A phenylalanine on a loop marked this site on TsaE, a bacterial tRNA threonylcarbamoyladenosine biosynthesis protein. Beside it ran a strand, and nearby lay a helix. The structures and binding changes I describe were predicted by a computational model, and none was observed in an experiment.

The target's sequence was: MQTRVAGPAEMHTFAQDFIEKLDRAADSATVVGLSGELGAGKTTFAQAAAKALGVTDTVNSPTFVIEKIYSLEGSPPAGGWQRLVHIDAYRLKNGDELKHLGWDELLADPSNLILVEWPEHVEGAIPQNAHRIRIEIGEGEHRTVSSSRAQRSDPE

The starting minibinder, 66 residues long, was: QINFRKLKPSELIAIGERLFPGVEIKRAELIIADEDEPDDDDLVKWIDKNGNTIYVRVADVYKELQ

Here is the predicted structure of the unmutated complex.
């Protein structure tokens, strides 16, 4: 599915709608990979998603922060997640580096919603059933946002 | 030169308060990546009063403290 957004305000609206419609995985964390060029709006999307879940943290993540985990206790029930995990894999070389963040434990907990920026840098660690958001830069502030899930192919 | 593997939790908290002004840090912990290697790939974990968690590589903490 593709959606065209005219700028940051429409990106926030897209992210809020995406979170509202997102189904919680039953047996594992729900994972969303955020792809796109530098400056495409991945962090804007992640911040909008956090806001939709009730996160009120006013401190922007400095570029050196690899992971933030937000407690969602007391948030409105949008899928029933208890934690939002935001990982910026830009500086990571491979999926093995996620193990130091307790990646296996994070994935095993269905109360976690996990957003991974630059999933390409840690692709081997990303679950096959992860949701994928791709943001492509258009004219000016316009963006094209594509959303998909990994799918099981039938023979074609 | 700071040896992160020998810091007390209170010293790690003080570092986090310096790096994240306005964040009330309640707990801190060092996560050792490889005991046989230098601490560059170790992670500092900070937990604030709301239960939110922040992870930063020790190598990046060194850079930010300069």
């Amino acid at each position: 599915m593709q959606t065209r957004v005219a700028g940051p305000a429409e990106m926030h609206t897209f992210a809020q709608d995406f979170i509202e419609k997102l189904d919680r995985a039953a047996d594992s964390a729900t994972v969303v990979g955020l792809s796109g060029e530098l400056g495409a709006g991945k962090t804007t999307f992640a911040q909008a998603a956090a806001k939709a879940l009730g996160v009120t943290d006013t401190v922007n993540s400095p570029t050196f922060v690899i992971e933030k985990i937000y407690s969602l206790e007391g948030s409105p029930p949008a899928g029933g997640w208890q934690r939002l995990v935001h990982i910026d894999a830009y500086r990571l070389k491979n999926g093995d580096e996620l193990k130091h963040l307790g990646w296996d434990e994070l994935l095993a907990d269905p109360s976690n919603l996990i957003l991974v920026e630059w999933p390409e840098h840690v692709e081997g660690a990303i679950p096959q059933n992860a949701h994928r958001i791709r943001i492509e830069i258009g004219e000016g502030e316009h963006r094209t946002v594509s959303s998909s899930r990994a799918q099981r192919s039938d023979p074609e | 030169q700071i040896n992160f593997r020998k810091l007390k939790p209170s010293e790690l908290i003080a570092i986090g308060e310096r790096l994240f002004p306005g964040v009330e840090i309640k707990r801190a912990e060092l996560i050792i990546a490889d005991e046989d290697e230098p601490d560059d790939d170790d992670l500092v974990k900070w937990i604030d009063k709301n239960g939110n968690t922040i992870y930063v590589r020790v190598a990046d903490v060194y850079k930010e403290l300069q």

That phenylalanine, target F64, was surrounded by binder F20, V56, D60 and E64. The binder's third strand made backbone hydrogen bonds with target I66, E67 and I69, while its L43 rested against the target helix. Each mutant was made from, and compared with, the best design so far, the incumbent.

With F20W, the binder was expected to bind much more tightly. In this binder loop, phenylalanine had touched target P62, F64 and V65, whereas tryptophan lay against F64 and V59. The larger ring may have covered this nonpolar patch better. The mutant became the incumbent.

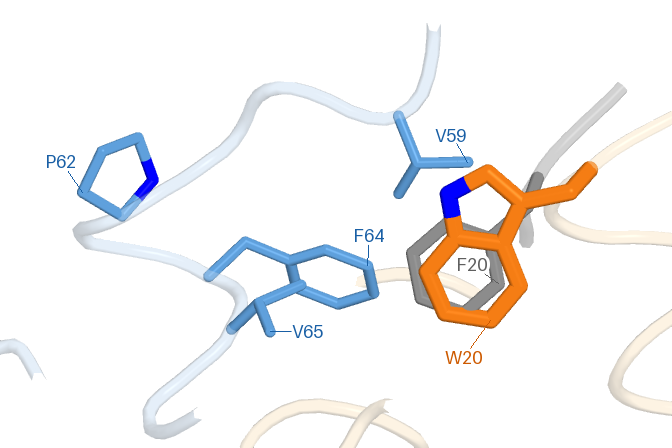
F20W beside target V59, P62, F64 and V65, with the old side chain gray, the new one orange and target residues blue. These views use one predicted model apiece and draw its polar contacts as dashes; only those that persist from model to model count as bonds in the text.

The verdict on I32V, T53S and D60P was that they badly hurt predicted binding. No reliable complex emerged. Binder I32 had grazed target H100, T53 had paired with target I69, and D60 had formed a salt bridge with target R91. Proline removed that charge and may have distorted the binder's second helix, though its effect was not isolated.

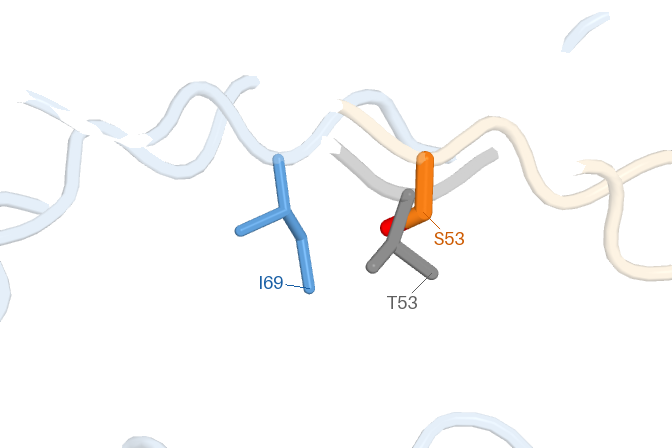
T53S beside target I69.

My read on V23W, T53I and Y55W was a large loss in predicted affinity. The contacts did not explain it. Binder W23 leaned on target V59, both strand positions kept their backbone pairing, and W55 even added a hydrogen bond to target E67.

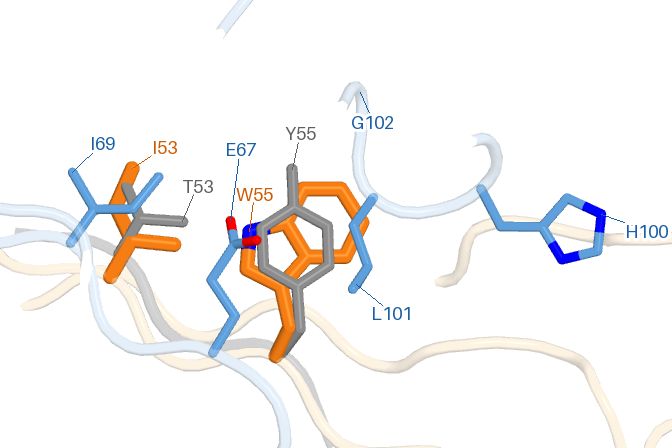
Y55W and T53I with target E67, I69 and L101.

In the L43Q, V56I and D60P mutant, the binder's modelled hold was far weaker, and its placement was uncertain. Binder L43 had touched target H100 and L101, and V56 had touched target F64 and V65. Both mutants carrying D60P had now fared badly, but polar glutamine on a nonpolar patch was also a suspect.

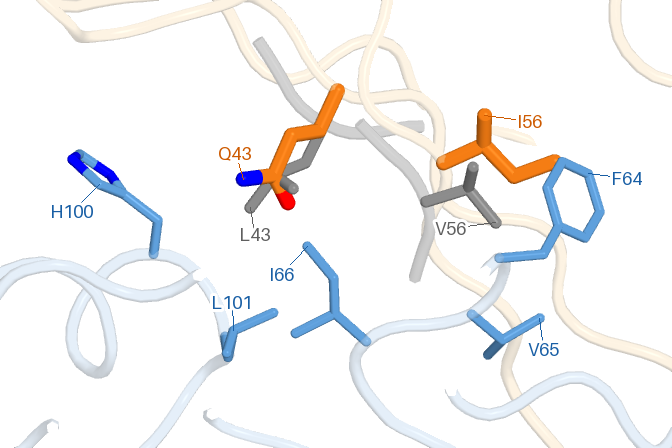
V56I and L43Q with target F64, V65, H100 and L101.

For the W20V mutant, computed affinity declined. Valine gave up tryptophan's contacts with target V59 and F64 and touched only P62, suggesting that this binder loop needed a longer side chain to reach F64.

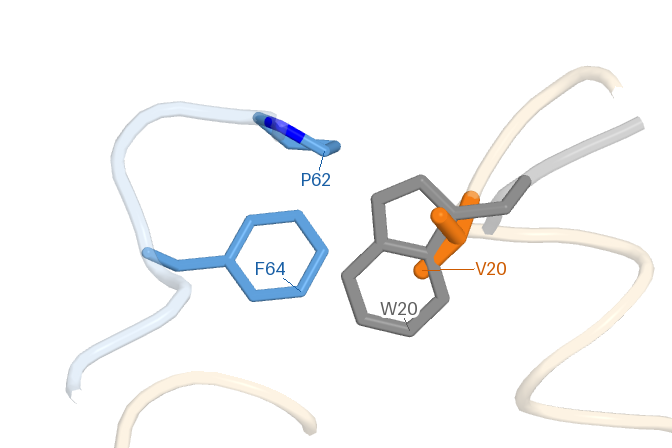
W20V beside target P62 and F64.

In the presence of A33Q, N52Y and E64I, predicted binding appeared greatly diminished. Binder A33 had brushed target H100, N52 had hydrogen-bonded to the backbone of target S71, and E64 had flanked target F64. Tyrosine may have been too bulky for asparagine's place, but without a dependable structure I could not apportion blame.

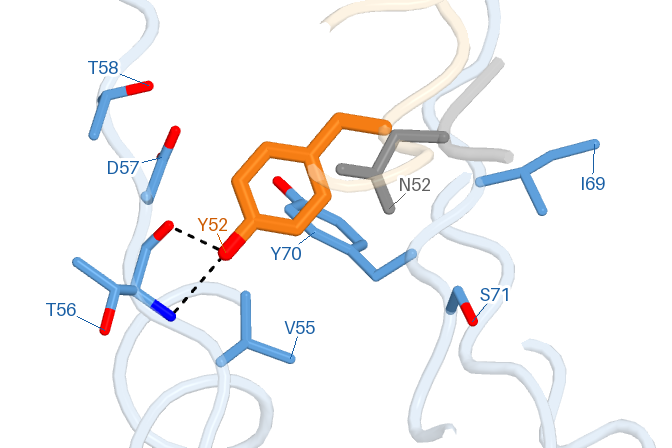
N52Y near target D57, I69, Y70 and S71.

With W20F, A33V and E64Q, the binder was expected to bind more tightly, and this mutant became the incumbent. Binder F20 resumed its original contacts, V33 settled against target H100, which alanine had only brushed, and Q64 stayed on target F64. Since tryptophan had beaten phenylalanine on its own, the gain plausibly came from one or both of the other substitutions.

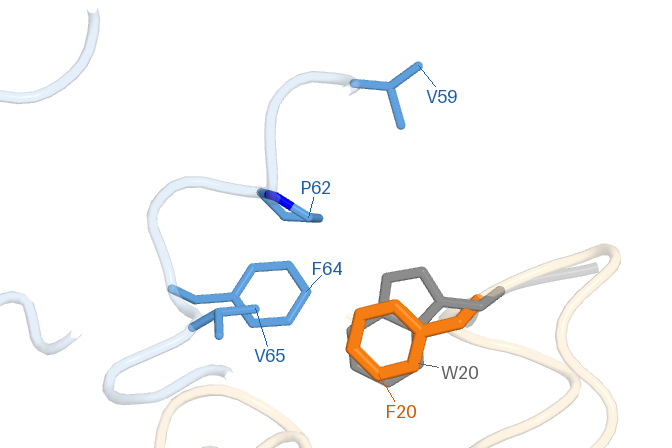
W20F among target V59, P62, F64 and V65.

The verdict on T53I alone was that it seemed not to matter for predicted binding, so the incumbent stayed. Either side chain lay against target I69, and the backbone hydrogen bond persisted. In hindsight, this pointed toward the tryptophans at binder positions 23 and 55 as the likelier source of that earlier loss.

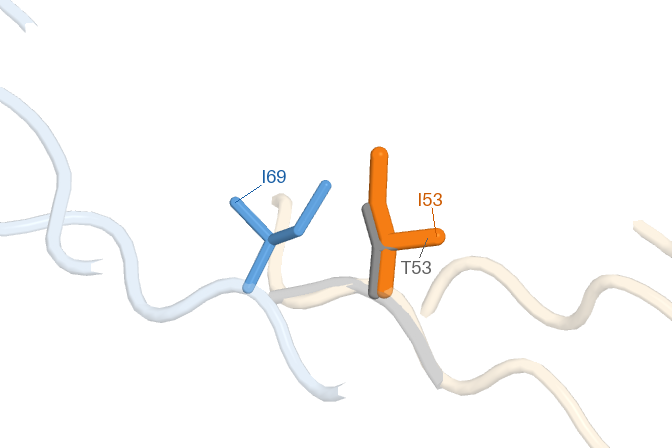
T53I beside target I69.

My read on I31Y, V56Q and R57L was a steep fall in predicted affinity. The model could not place this mutant reliably. Binder I31 had only skimmed target H100, but V56 had sat against target F64 and V65, and R57 had formed a salt bridge with target E97. Burying a polar group and removing a charge pair could each have been costly.

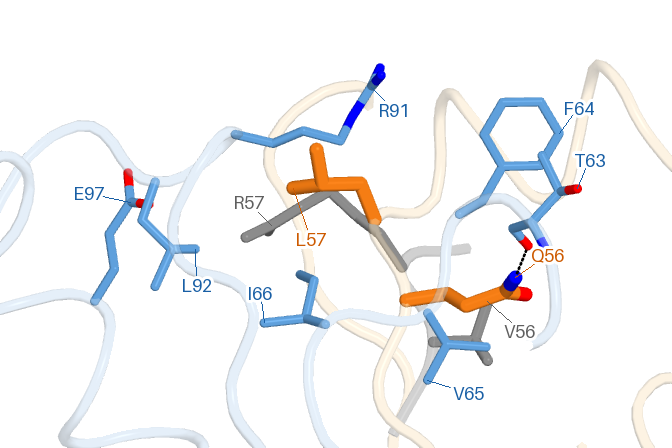
V56Q and R57L with target F64, V65, I66 and E97.

In the I31E, N52H and T53L mutant, the modelled hold was much weaker. Binder position 31 still skimmed target H100, and position 53 still paired with target I69. Histidine touched target Y70 and S71 but lacked asparagine's hydrogen bond to the S71 backbone, a possible cause that was not tested alone.

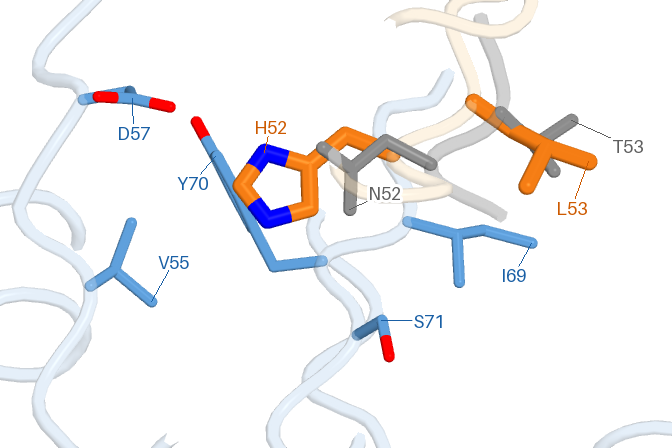
N52H and T53L with target I69, Y70 and S71.

For the L43P mutant, computed affinity dropped. Proline kept the contact with target L101 but lost H100. Lacking a backbone amide hydrogen, it probably also suited the binder's second strand poorly.

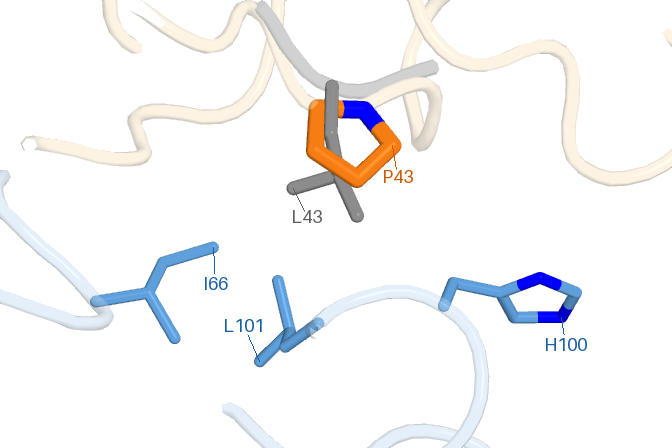
L43P near target I66, H100 and L101.

In the presence of L43R, predicted binding appeared sharply reduced, and no trustworthy bound structure remained. Leucine had fitted against target H100 and L101, so I inferred that a long, charged side chain was ill suited to this face of the helix.

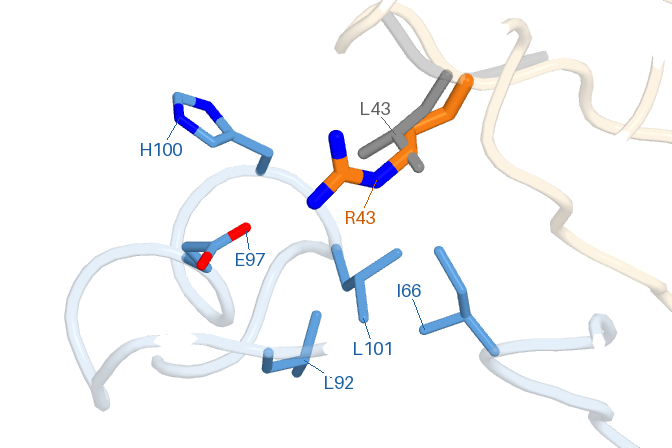
L43R near target E97, H100 and L101.

With I31H, L43T and I54K, the binder was expected to bind far less tightly. Its position on the target was again unresolved. Binder I54 had lain against target V65 and K68, so lysine there might have been repelled by K68. The more polar residues at binder positions 31 and 43, near target H100, may also have contributed.

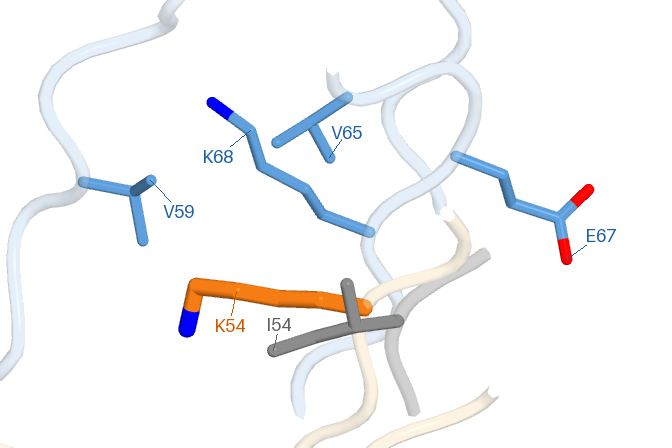
I54K near target V65, E67 and K68.

The verdict on I31L, V33Y and T53I was that they did serious harm to predicted binding. All three positions kept their partners, while elsewhere binder N52 touched target Y70 and binder D48 came near the like charge of target D57. Because T53I alone had been neutral, I suspected the other substitutions, perhaps through tyrosine crowding target H100 and shifting the binder.

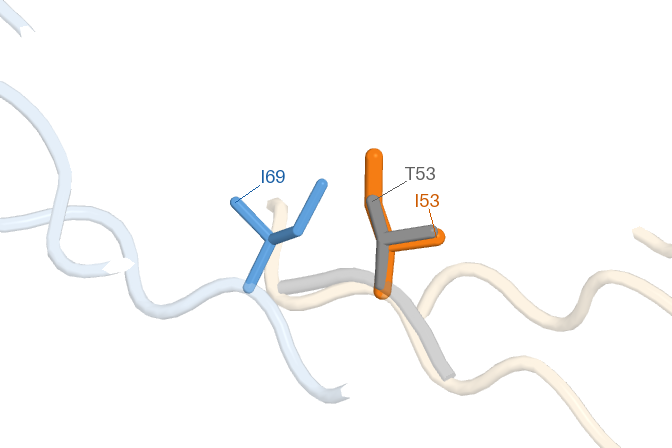
T53I and target I69.

My read on T53E was no real difference in predicted affinity, and it was not carried forward. Glutamate kept the backbone bond and contact with target I69, which binder Y55 now also touched. Threonine, isoleucine and glutamate had scarcely differed, suggesting that this position worked mainly through its backbone.

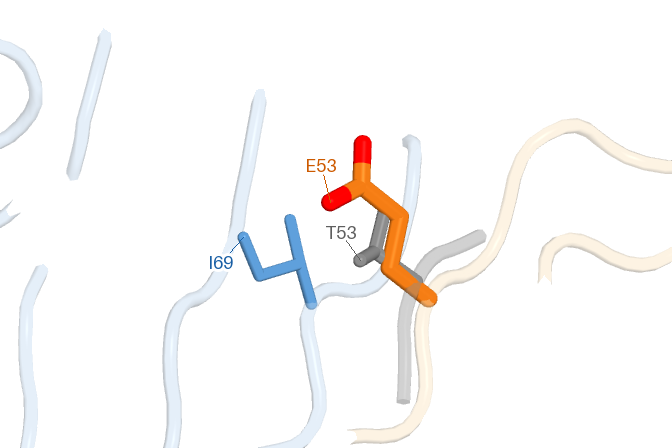
T53E beside target I69.

In the L19I, F20M and L43I mutant, the modelled hold was stronger, making it the incumbent. In the binder's first helix, L19 had made no lasting contact, but I19 reached target F64. Binder M20 also touched F64, giving up P62 and V65, and binder I43 retained target H100 and L101. Elsewhere, binder N52 gained target Y70, while binder R57 left target I66. Fuller nonpolar enclosure of F64 was a plausible reason, though no single substitution could claim the credit.

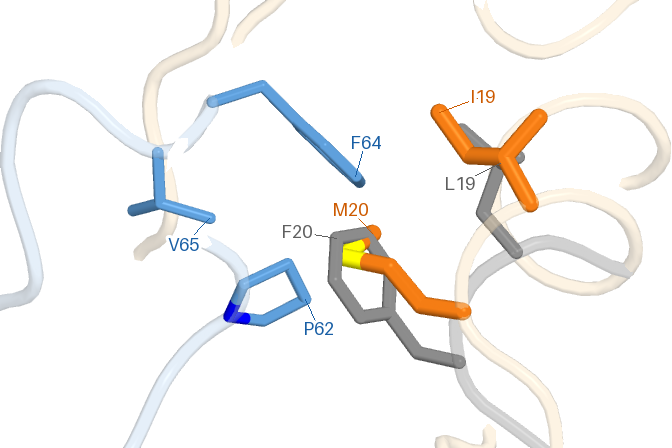
F20M and L19I with target P62, F64 and V65.

For the D41W, G51M and V56I mutant, computed affinity declined. Binder W41 and M51 made only glancing contacts, the former with target K93 and the latter with target I69 and S71. Isoleucine at binder position 56 kept target V65 but traded F64 for P62. Binder I19 and M20 lost F64 too, and binder N50 lost its hydrogen bond to target D57. One extra carbon at position 56 may have been enough to disturb the cluster around the ring.

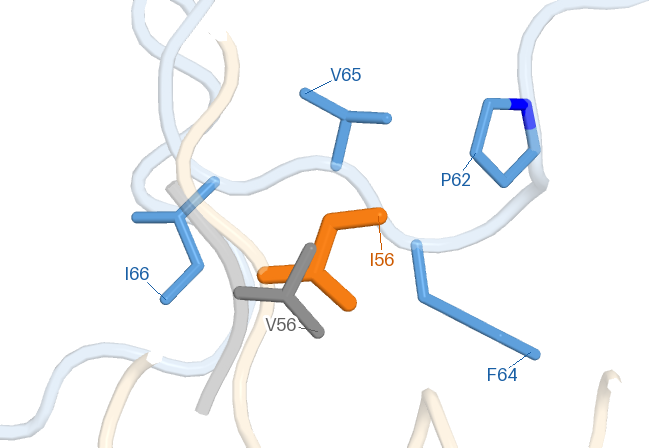
V56I among target P62, F64, V65 and I66.

In the presence of I19Y, predicted binding appeared diminished. Tyrosine left target F64 for P62 and hydrogen-bonded to the backbone of target T63. Binder M20 likewise moved from F64 to P62, and binder N50 and N52 lost their respective contacts with target D57 and Y70. The new hydrogen bond apparently did not repay those losses.

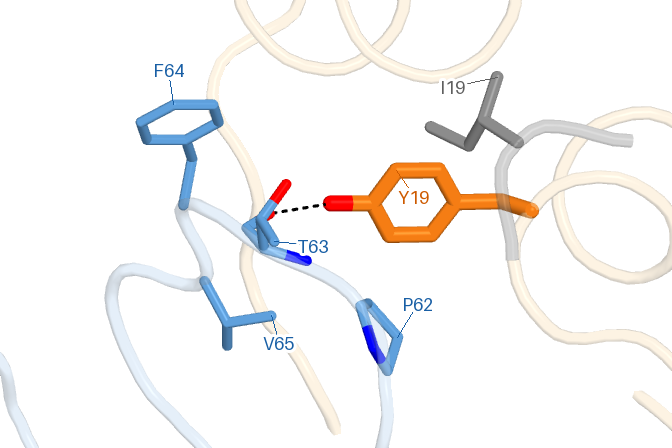
I19Y among target P62, T63, F64 and V65.

The best design overall therefore carried L19I, F20M, A33V, L43I and E64Q. It had a confidently modelled interface and was predicted to bind far better than the start.

Its sequence was: QINFRKLKPSELIAIGERIMPGVEIKRAELIIVDEDEPDDDDIVKWIDKNGNTIYVRVADVYKQLQ

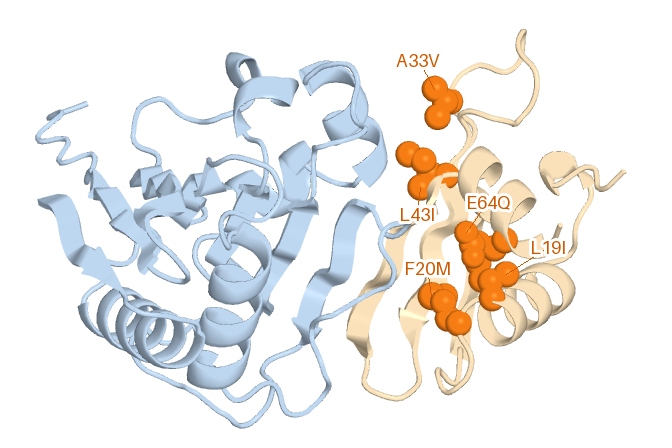
The whole final complex, with the target pale blue, the binder pale orange and side chains that differ from the start as orange spheres.

So what did this target want from a binder? The predictions favored a strand paired with target I66, E67 and I69 through the backbone of binder positions 53 and 55, with latitude in the side chain at 53. Around target F64, they favored nonpolar residues at binder positions 19, 20 and 56, in the best design isoleucine, methionine and valine, with D60 and Q64 alongside. Against the target helix, they favored valine at binder position 33 and leucine or isoleucine at 43.

On the less direct evidence of combined substitutions, they also favored keeping binder I54 nonpolar, binder N52 bonded to target S71, and binder R57 and D60 opposite target E97 and R91. They disfavored proline or arginine at binder position 43, and side chains that gave up target F64, whether apparently too short, like valine at 20, or too bulky, like tyrosine at 19.